The target is an SCP domain-containing protein, and the binder is a nanobody.

Target sequence: MNAERGKAGCQALTLNPTLTKAAQAHSEDMAAHQNMSHTGSDGSSPGDRITRAGYTWSSYGENVAYGYGTAEQVMAAWMSSPGHRANILNCGFQEIGVGLAQPGSYWTQDFGTAR

Starting nanobody, numbered straight along the chain: EVQLVESGGGLVQAGESLRLSCAASGSSSSIFLMGWYRQPPGKQREGVAAIIFFDITSYAESVKGRFAISKANAKNTVYLQMNSLRPEDTAVYYCKVRTSRGEYWGQGTQVTVSS

Folding the sequences together gives this model.
Amino acid sequence: MNAERGKAGCQALTLNPTLTKAAQAHSEDMAAHQNMSHTGSDGSSPGDRITRAGYTWSSYGENVAYGYGTAEQVMAAWMSSPGHRANILNCGFQEIGVGLAQPGSYWTQDFGTAR
Amino acid sequence: EVQLVESGGGLVQAGESLRLSCAASGSSSSIFLMGWYRQPPGKQREGVAAIIFFDITSYAESVKGRFAISKANAKNTVYLQMNSLRPEDTAVYYCKVRTSRGEYWGQGTQVTVSS
């Protein structure tokens, strides 16, 4: 991930435990309902979820996927999708959280820039 | 099921270095996060360092600039390079991984730093 951002001239992302908490919870929610969506089962947006986890953001983004068994597979899929790739290559983001849950291998990336 | 084997612990003097390793085997292809925790004598286990997607890292404030986490892609092995060790770094160090099916912990390796 950071290698691809480096090729685009972006700063490296760092792993944030608060964003990871939000991403993991959303992956678990998607897996529990077998429904891939940026909208949580409670109607929450990605911004709502990362705020509830305690992240004070100035910007955010989210990528979701399901059905990929490895990090390499899901990264290749996201990089081949222009909308998902745009989040990964957005030089304005500073931090990332990642979640993965079963059944169905539901992945979440939550990107953020702290206020 | 994932099996974790830590190595590299020992007794060293303050200011010296150690390199811990943790080798993952078994159903390890879904590992997306690997990290190190430590439990100082008489204290709760605390996070030290984590790595996700091969190149995204985080560190506890007390170890930033002294410790470095890395992953050997071909071996599903994570390393913790510990430089400028201090007596307060004395702890049992545990490897942790996250997979799509949950978290797995190693048995721990003792690091003792004498003054």

Every structure and every outcome described here is computed, and none has been tested in the lab.

## Round 1: glycine in place of Phe53

Phe53 sits in CDR2, the nanobody's second binding loop. In the starting design, its ring lies against the target's Ala71, Met75, Val98 and Trp107. The change puts glycine there.

The predicted interface score for glycine in place of Phe53 is likely worse than that of the current lead, so Phe53 stays. The model gives no placement for Gly53 that can be trusted. The probable reason is simple: glycine has no side chain, so nothing replaces the ring against this largely greasy patch.

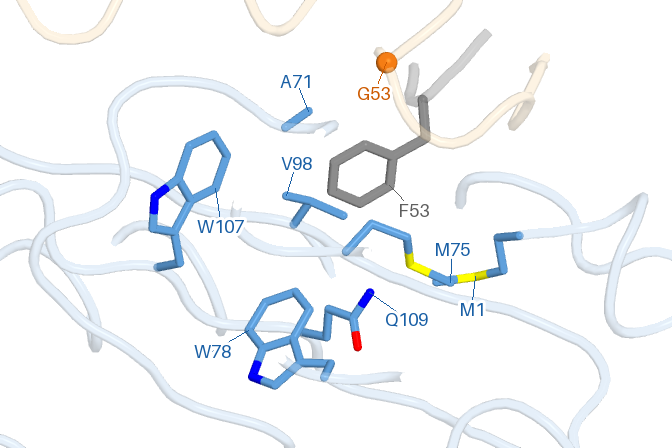
Glycine in place of Phe53, with the old side chain in gray, the new residue in orange and target residues including Met1, Ala71, Met75, Val98 and Trp107 in blue. These views use one predicted model apiece and draw its polar contacts as dashes; the text counts only contacts that most of the models share.

## Round 2: isoleucine in place of Thr57

Thr57, also in CDR2, pairs with the target's Leu15 through a hydrogen bond that runs backbone to backbone. The change swaps its side chain for isoleucine.

If isoleucine replaces Thr57, the binder is predicted to bind the target worse, and threonine is kept. The new residue has no reliable modelled position. Isoleucine lacks threonine's hydroxyl, but the recorded bond uses only backbone atoms, so the contacts don't explain the drop.

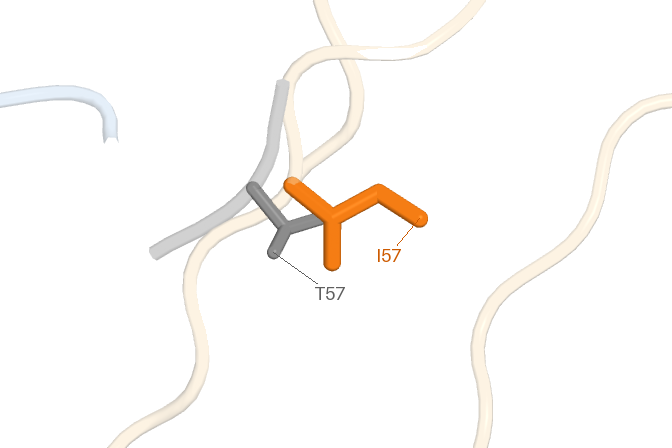
Isoleucine in place of Thr57, with no target residue close enough to be drawn.

## Round 3: serine in place of Asp55, lysine in place of Thr99

Two changes arrive together. In CDR2, the side chain of Asp55 hydrogen-bonds to the backbone of the target's Met1, Asn2 and Ala3, while its own backbone makes another hydrogen bond to Asn2. Thr99, in CDR3, only grazes the target's Leu100.

Summary for the pair: a large predicted setback. The current lead is unchanged. Neither new residue is placed with confidence. Serine is shorter than aspartate and carries no charge, which may cost some of those hydrogen bonds, but lysine's added charge could matter too. This round can't separate them.

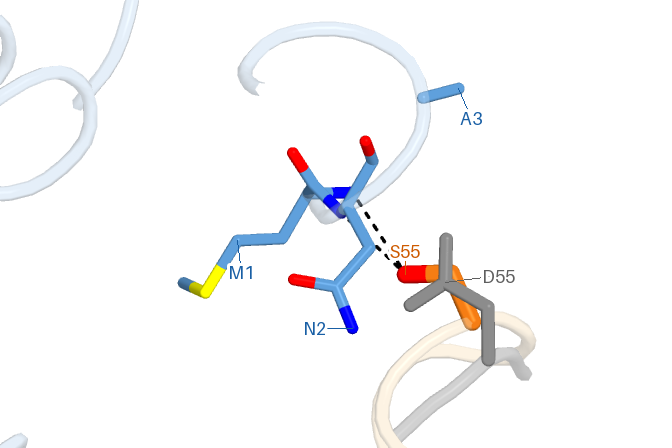
Serine in place of Asp55, shown with the target's Met1, Asn2 and Ala3.

## Round 4: asparagine in place of Ser100

Ser100 is in CDR3, where it rests on the target's Leu100 and Gln102 and hydrogen-bonds to Gln102. Asparagine is also polar, but larger.

Asparagine in place of Ser100 is a predicted loss for binding, and serine remains. The model doesn't settle on a dependable position for Asn100. Since both residues can form hydrogen bonds, the extra size is the likelier problem.

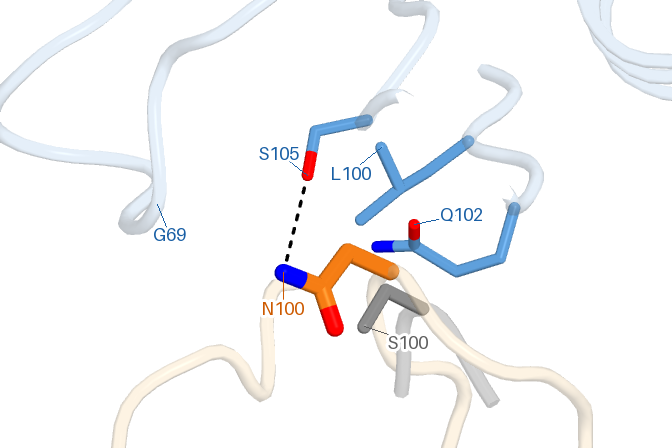
Asparagine in place of Ser100, shown with the target's Gly69, Leu100, Gln102 and Ser105.

## Round 5: methionine in place of Phe32

Phe32 belongs to CDR1 and packs against the target's Val98, Leu100 and Trp107. Methionine keeps the greasy character but gives up the aromatic ring.

If methionine is introduced at position 32, binding to the target is predicted to weaken, so Phe32 stays in the current lead. No trustworthy contacts can be read for Met32. A flexible chain may be a poorer partner than a flat ring for this surface, which includes a tryptophan.

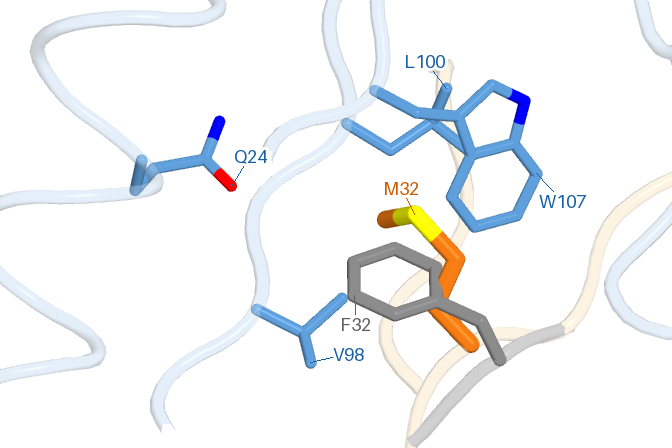
Methionine in place of Phe32, laid onto the earlier design's pose, with the target's Gln24, Val98, Leu100 and Trp107.

## Round 6: valine in place of Ile56

Ile56, in CDR2, packs on the target's Met1, Thr14, Leu15 and Ile96. Valine is the same kind of side chain, one carbon shorter.

The predicted interface score for valine in place of Ile56 is likely better than that of the current lead. Valine is carried forward. Val56 keeps its packing on Met1, Thr14 and Leu15 and gives up Ile96. The slightly smaller side chain may fit more comfortably, though the contact list alone, being shorter, doesn't show why the design improves.

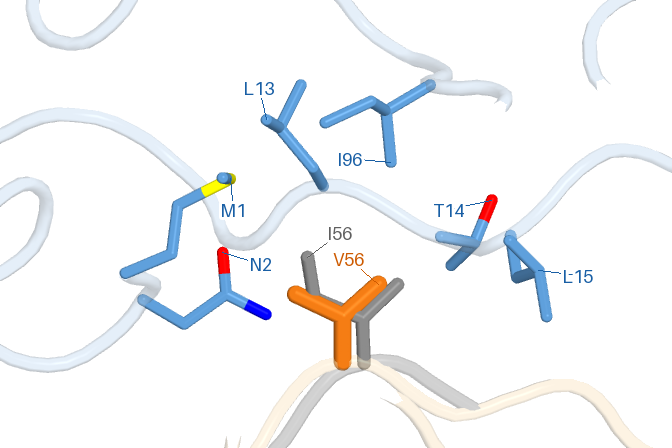
Valine in place of Ile56, shown with target residues including Met1, Thr14, Leu15 and Ile96.

## Round 7: tyrosine in place of Phe32, isoleucine in place of Leu33

Both changes are in CDR1. In the current lead, Phe32 packs on the target's Val98, Gly99, Leu100 and Trp107, while its neighbor Leu33 packs on Leu15.

If both changes are made, the binder is predicted to bind the target better, and the pair joins the current lead. Tyr32 keeps all of the phenylalanine's packing and adds a hydrogen bond to the target's Gln24. Ile33 now packs on Val98 instead of Leu15. Tyrosine's hydroxyl offers a plausible reason for the gain, but the two changes were never tried apart.

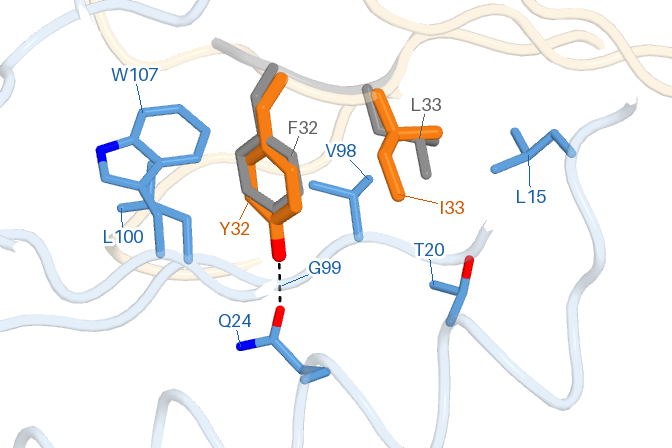
Tyrosine in place of Phe32 and isoleucine in place of Leu33, shown with target residues including Gln24, Val98, Leu100 and Trp107.

## Round 8: leucine in place of Phe53

Back at position 53, Phe53 now packs on the target's Met1, Ala71, Met75 and Val98. Leucine is greasy as well, but smaller and not aromatic.

Summary for leucine in place of Phe53: a large predicted setback. Phenylalanine stays. Leu53 holds on to Met1 and Met75 but loses Ala71 and Val98, and the binder's Ile33 loses its own packing on Val98. Leucine probably covers too little of the patch.

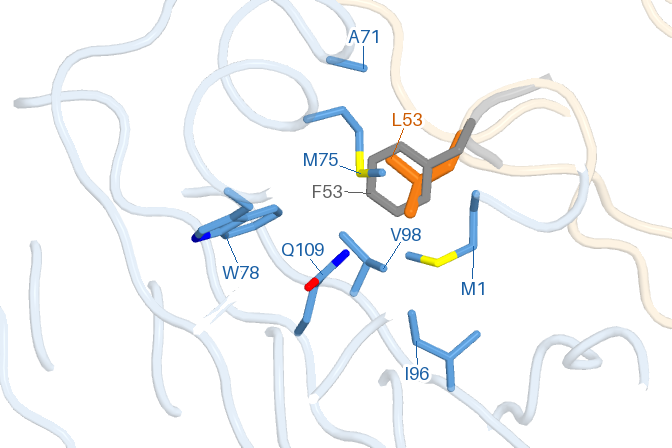
Leucine in place of Phe53, shown with target residues including Met1, Ala71, Met75 and Val98.

## Round 9: methionine in place of Ser100

Ser100 still packs on the target's Leu100 and Gln102, with its hydrogen bond to Gln102. Methionine is longer and greasy.

Methionine in place of Ser100 is a large predicted loss for binding, and the current lead keeps serine. Met100 packs on Leu100 and Gln102 and picks up Gly69, yet the hydrogen bond disappears and the binder's Tyr32 loses its contact with Gly99. More packing doesn't appear to make up for losing a small polar group here.

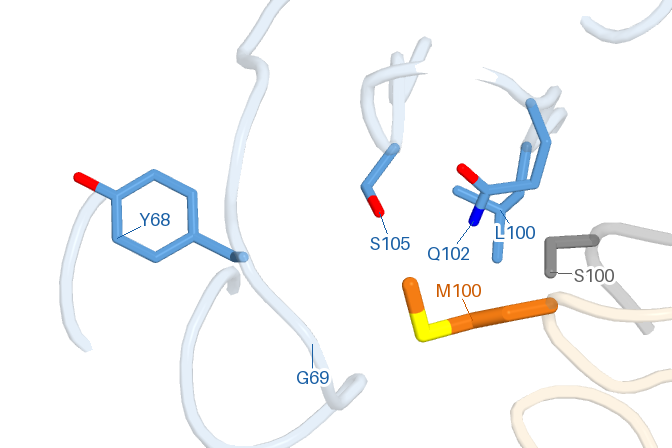
Methionine in place of Ser100, shown with target residues including Gly69, Leu100 and Gln102.

## Round 10: aspartate in place of Glu103

Glu103 is in CDR3 and has no lasting contact with the target. Aspartate keeps the negative charge on a side chain one carbon shorter.

If aspartate is introduced at position 103, binding to the target is predicted to improve, so Asp103 enters the current lead. It makes no steady target contact either. The benefit may come indirectly, through the binder itself, but the contacts leave it unexplained.

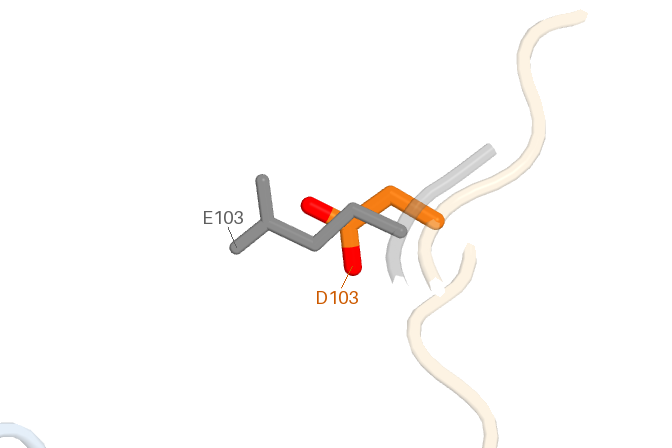
Aspartate in place of Glu103, with no target residue close enough to be drawn.

## Round 11: isoleucine in place of Ala50, phenylalanine in place of Arg98

Ala50, at the edge of CDR2, lightly brushes the target's Leu15. Arg98, in CDR3, does much the same with Thr20. Both receive new side chains at once.

The predicted interface score for the pair is likely much worse than that of the current lead, which stands. Neither new residue gets a reliable position. Isoleucine adds bulk and phenylalanine removes a positive charge; either could be responsible.

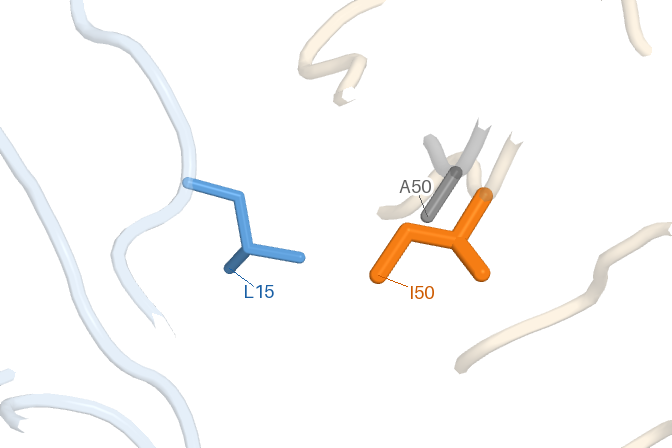
Isoleucine in place of Ala50, shown with the target's Leu15.

## Round 12: leucine in place of Phe53, with Asp103 present

This change is tried again on the newer lead, where Phe53 reaches further: the target's Met1, Ala71, Met75, Trp78, Ile96, Val98 and Gln109.

If leucine replaces Phe53 here, the binder is predicted to bind the target much worse, and Phe53 is retained. Leu53 packs on Met1, Met75 and Val98 only, and Ile33 again loses Val98. As before, the smaller side chain likely leaves part of the patch uncovered.

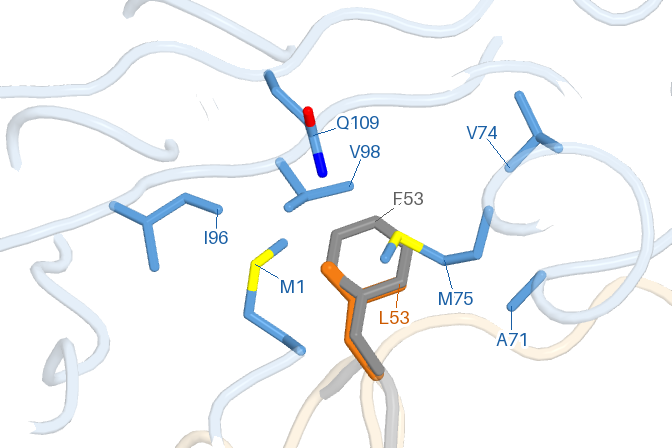
Leucine in place of Phe53, shown with target residues including Met1, Ala71, Met75, Val98 and Gln109.

## Round 13: threonine in place of Ser28

Ser28 lies in CDR1 with no steady contact to the target. Threonine retains the hydroxyl and adds a methyl group.

Summary for threonine in place of Ser28: a neutral change, by prediction. The current lead keeps serine. Thr28 makes no steady contact either, which fits a small change away from the interface.

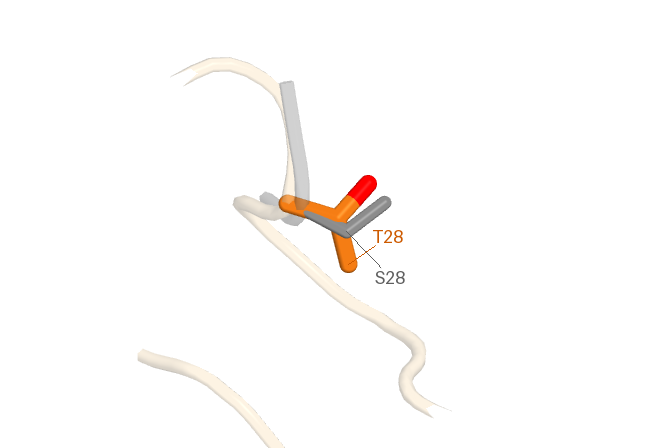
Threonine in place of Ser28, with no target residue close enough to be drawn.

## Round 14: glutamate in place of Arg98

Arg98 lightly touches the target's Thr20. This change, made alone, turns a positive charge into a negative one.

Glutamate in place of Arg98 is a large predicted loss for binding, and arginine stays. Glu98 has no steady target contact. Elsewhere, Ile33 trades Val98 for Leu15, and Phe53 loses Gln109. The charge reversal may be to blame, but so slight an original contact doesn't account for so large a drop.

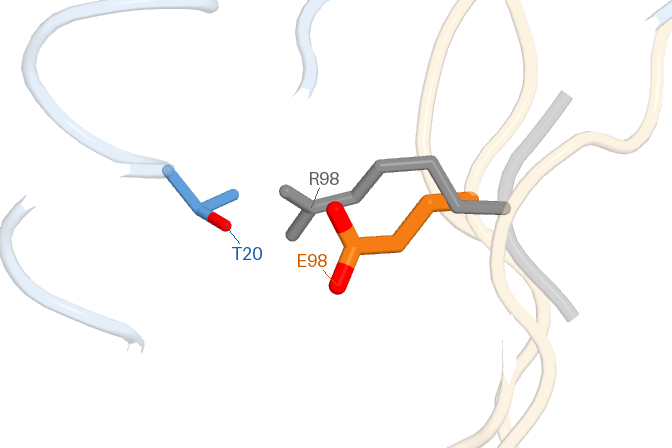
Glutamate in place of Arg98, shown with the target's Thr20.

## Round 15: glycine in place of Phe54

Phe54 is next to Phe53 in CDR2 and packs on the target's Glu72. Glycine removes the ring entirely.

If glycine is introduced at position 54, binding to the target is predicted to stay about the same, and the current lead keeps Phe54. Gly54 touches nothing steadily, Ile33 loses Val98 and Phe53 loses Gln109. A greasy ring against a charged glutamate may have been contributing little.

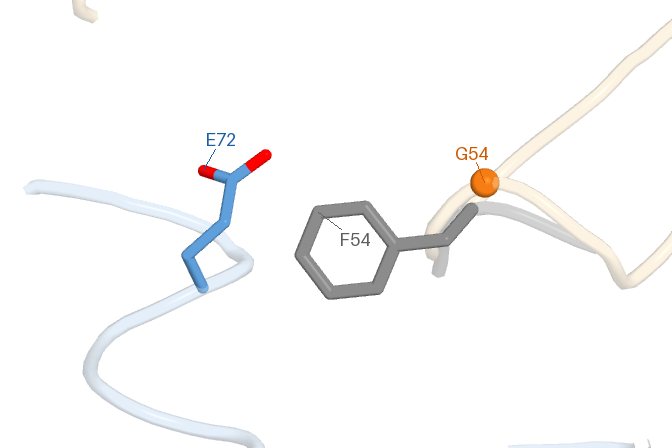
Glycine in place of Phe54, shown with the target's Glu72.

## Round 16: threonine in place of Ser28, leucine in place of Phe53

Ser28 has no steady target contact, while Phe53 has its broad set from Met1 to Gln109. Both are changed.

The predicted interface score for this pair is likely much worse than that of the current lead, which is unchanged. Thr28 remains uninvolved, and Leu53 packs only on the target's Met1 and Met75. Threonine alone came out neutral and leucine alone much worse, so the loss most likely belongs to leucine.

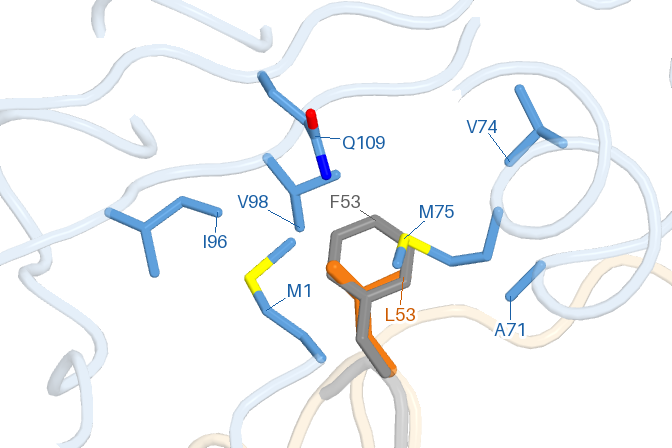
Leucine in place of Phe53, shown with target residues including Met1, Ala71, Met75, Val98 and Gln109.

## Round 17: leucine in place of Phe53, glutamate in place of Arg98

Here the broadly packed Phe53 and the lightly touching Arg98 change together.

If both changes are made, the binder is predicted to bind the target much worse. Neither is adopted. The model offers no dependable position for either new residue. Each change alone is also predicted to be much worse, so both probably contribute, in unknown shares.

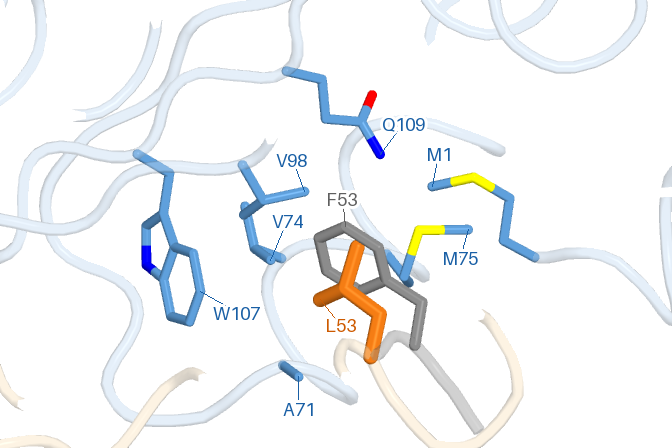
Leucine in place of Phe53, shown with target residues including Met1, Ala71, Met75, Val98 and Trp107.

## Round 18: arginine in place of Tyr32, phenylalanine in place of Ala50

Tyr32 hydrogen-bonds to the target's Gln24 and packs on Val98, Gly99, Leu100 and Trp107. Ala50 just brushes Leu15.

Summary for the pair: a large predicted setback. Tyr32 and Ala50 both stay. No confident contacts emerge for the new residues. Arginine swaps an aromatic ring for a charged chain on a mostly greasy surface, a likely cost, but the bulk added at position 50 may also hurt.

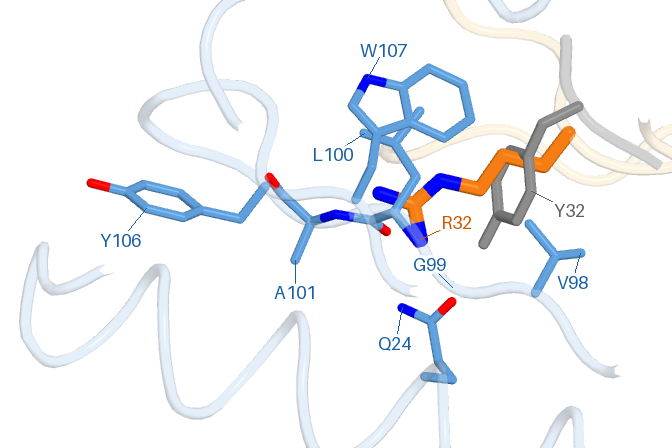
Arginine in place of Tyr32, laid onto the earlier design's pose, with target residues including Gln24, Val98, Leu100 and Trp107.

## Round 19: threonine in place of Phe53

Phe53 again starts from its full set of contacts, Met1 through Gln109. Threonine is small and partly polar.

Threonine in place of Phe53 is a large predicted loss for binding, and phenylalanine holds its place. Thr53 packs only on the target's Ala71. Phe54 shifts onto Met1, Ala71 and Met75, leaving Glu72, while Ile33 loses Val98 and Asp55 loses its packing on Met1. The neighboring ring apparently can't make up for the missing one.

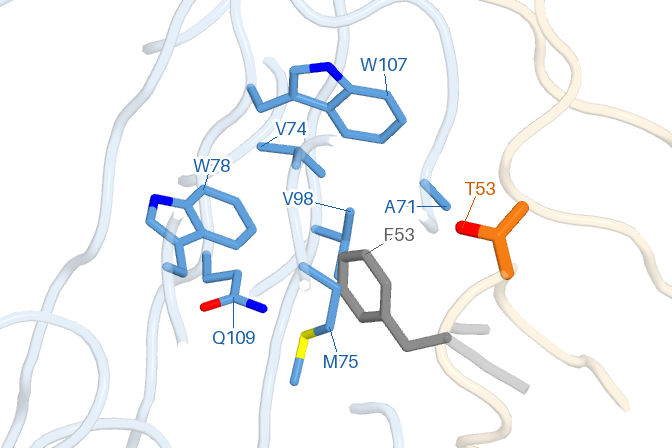
Threonine in place of Phe53, shown with target residues including Ala71, Met75, Trp78, Val98 and Trp107.

## What this target wants from a binder

The best design overall is the lead set in round 10. It carries Tyr32, Ile33, Val56 and Asp103, and is predicted to bind far better than the starting nanobody.

Final sequence: EVQLVESGGGLVQAGESLRLSCAASGSSSSIYIMGWYRQPPGKQREGVAAIIFFDVTSYAESVKGRFAISKANAKNTVYLQMNSLRPEDTAVYYCKVRTSRGDYWGQGTQVTVSS

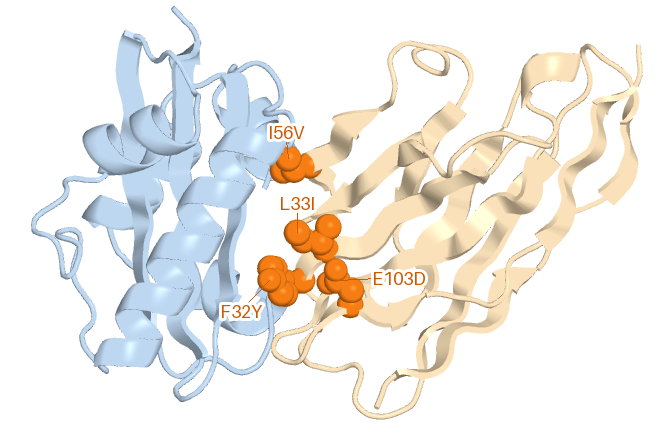
The whole final complex, with the target in pale blue, the binder in pale orange and the side chains that differ from the start as orange spheres.

The predictions favor a large aromatic side chain at position 53, spread over the target's greasy patch around Ala71, Met75 and Val98. Glycine, leucine and threonine all fall short there. Position 32 also seems to want a ring: methionine does worse, and tyrosine does better in company with Ile33. Arginine fails there too, though alongside a second change.

At position 56, a compact greasy residue suits the target's Met1, Thr14 and Leu15, with valine favored over isoleucine. At position 100, small, polar serine is favored beside Gln102, over both larger replacements.

Asp55 is worth keeping for its hydrogen bonds to the start of the target chain, although its only replacement came with a second change. Thr57 is also better left alone, as is Arg98, where glutamate is predicted to be costly. Bulk at position 50 is suspect but was never tested by itself.

Positions 28 and 54 look tolerant of the single changes tried. Position 103 is a reminder that a residue without target contacts can still shift the prediction, here in favor of aspartate.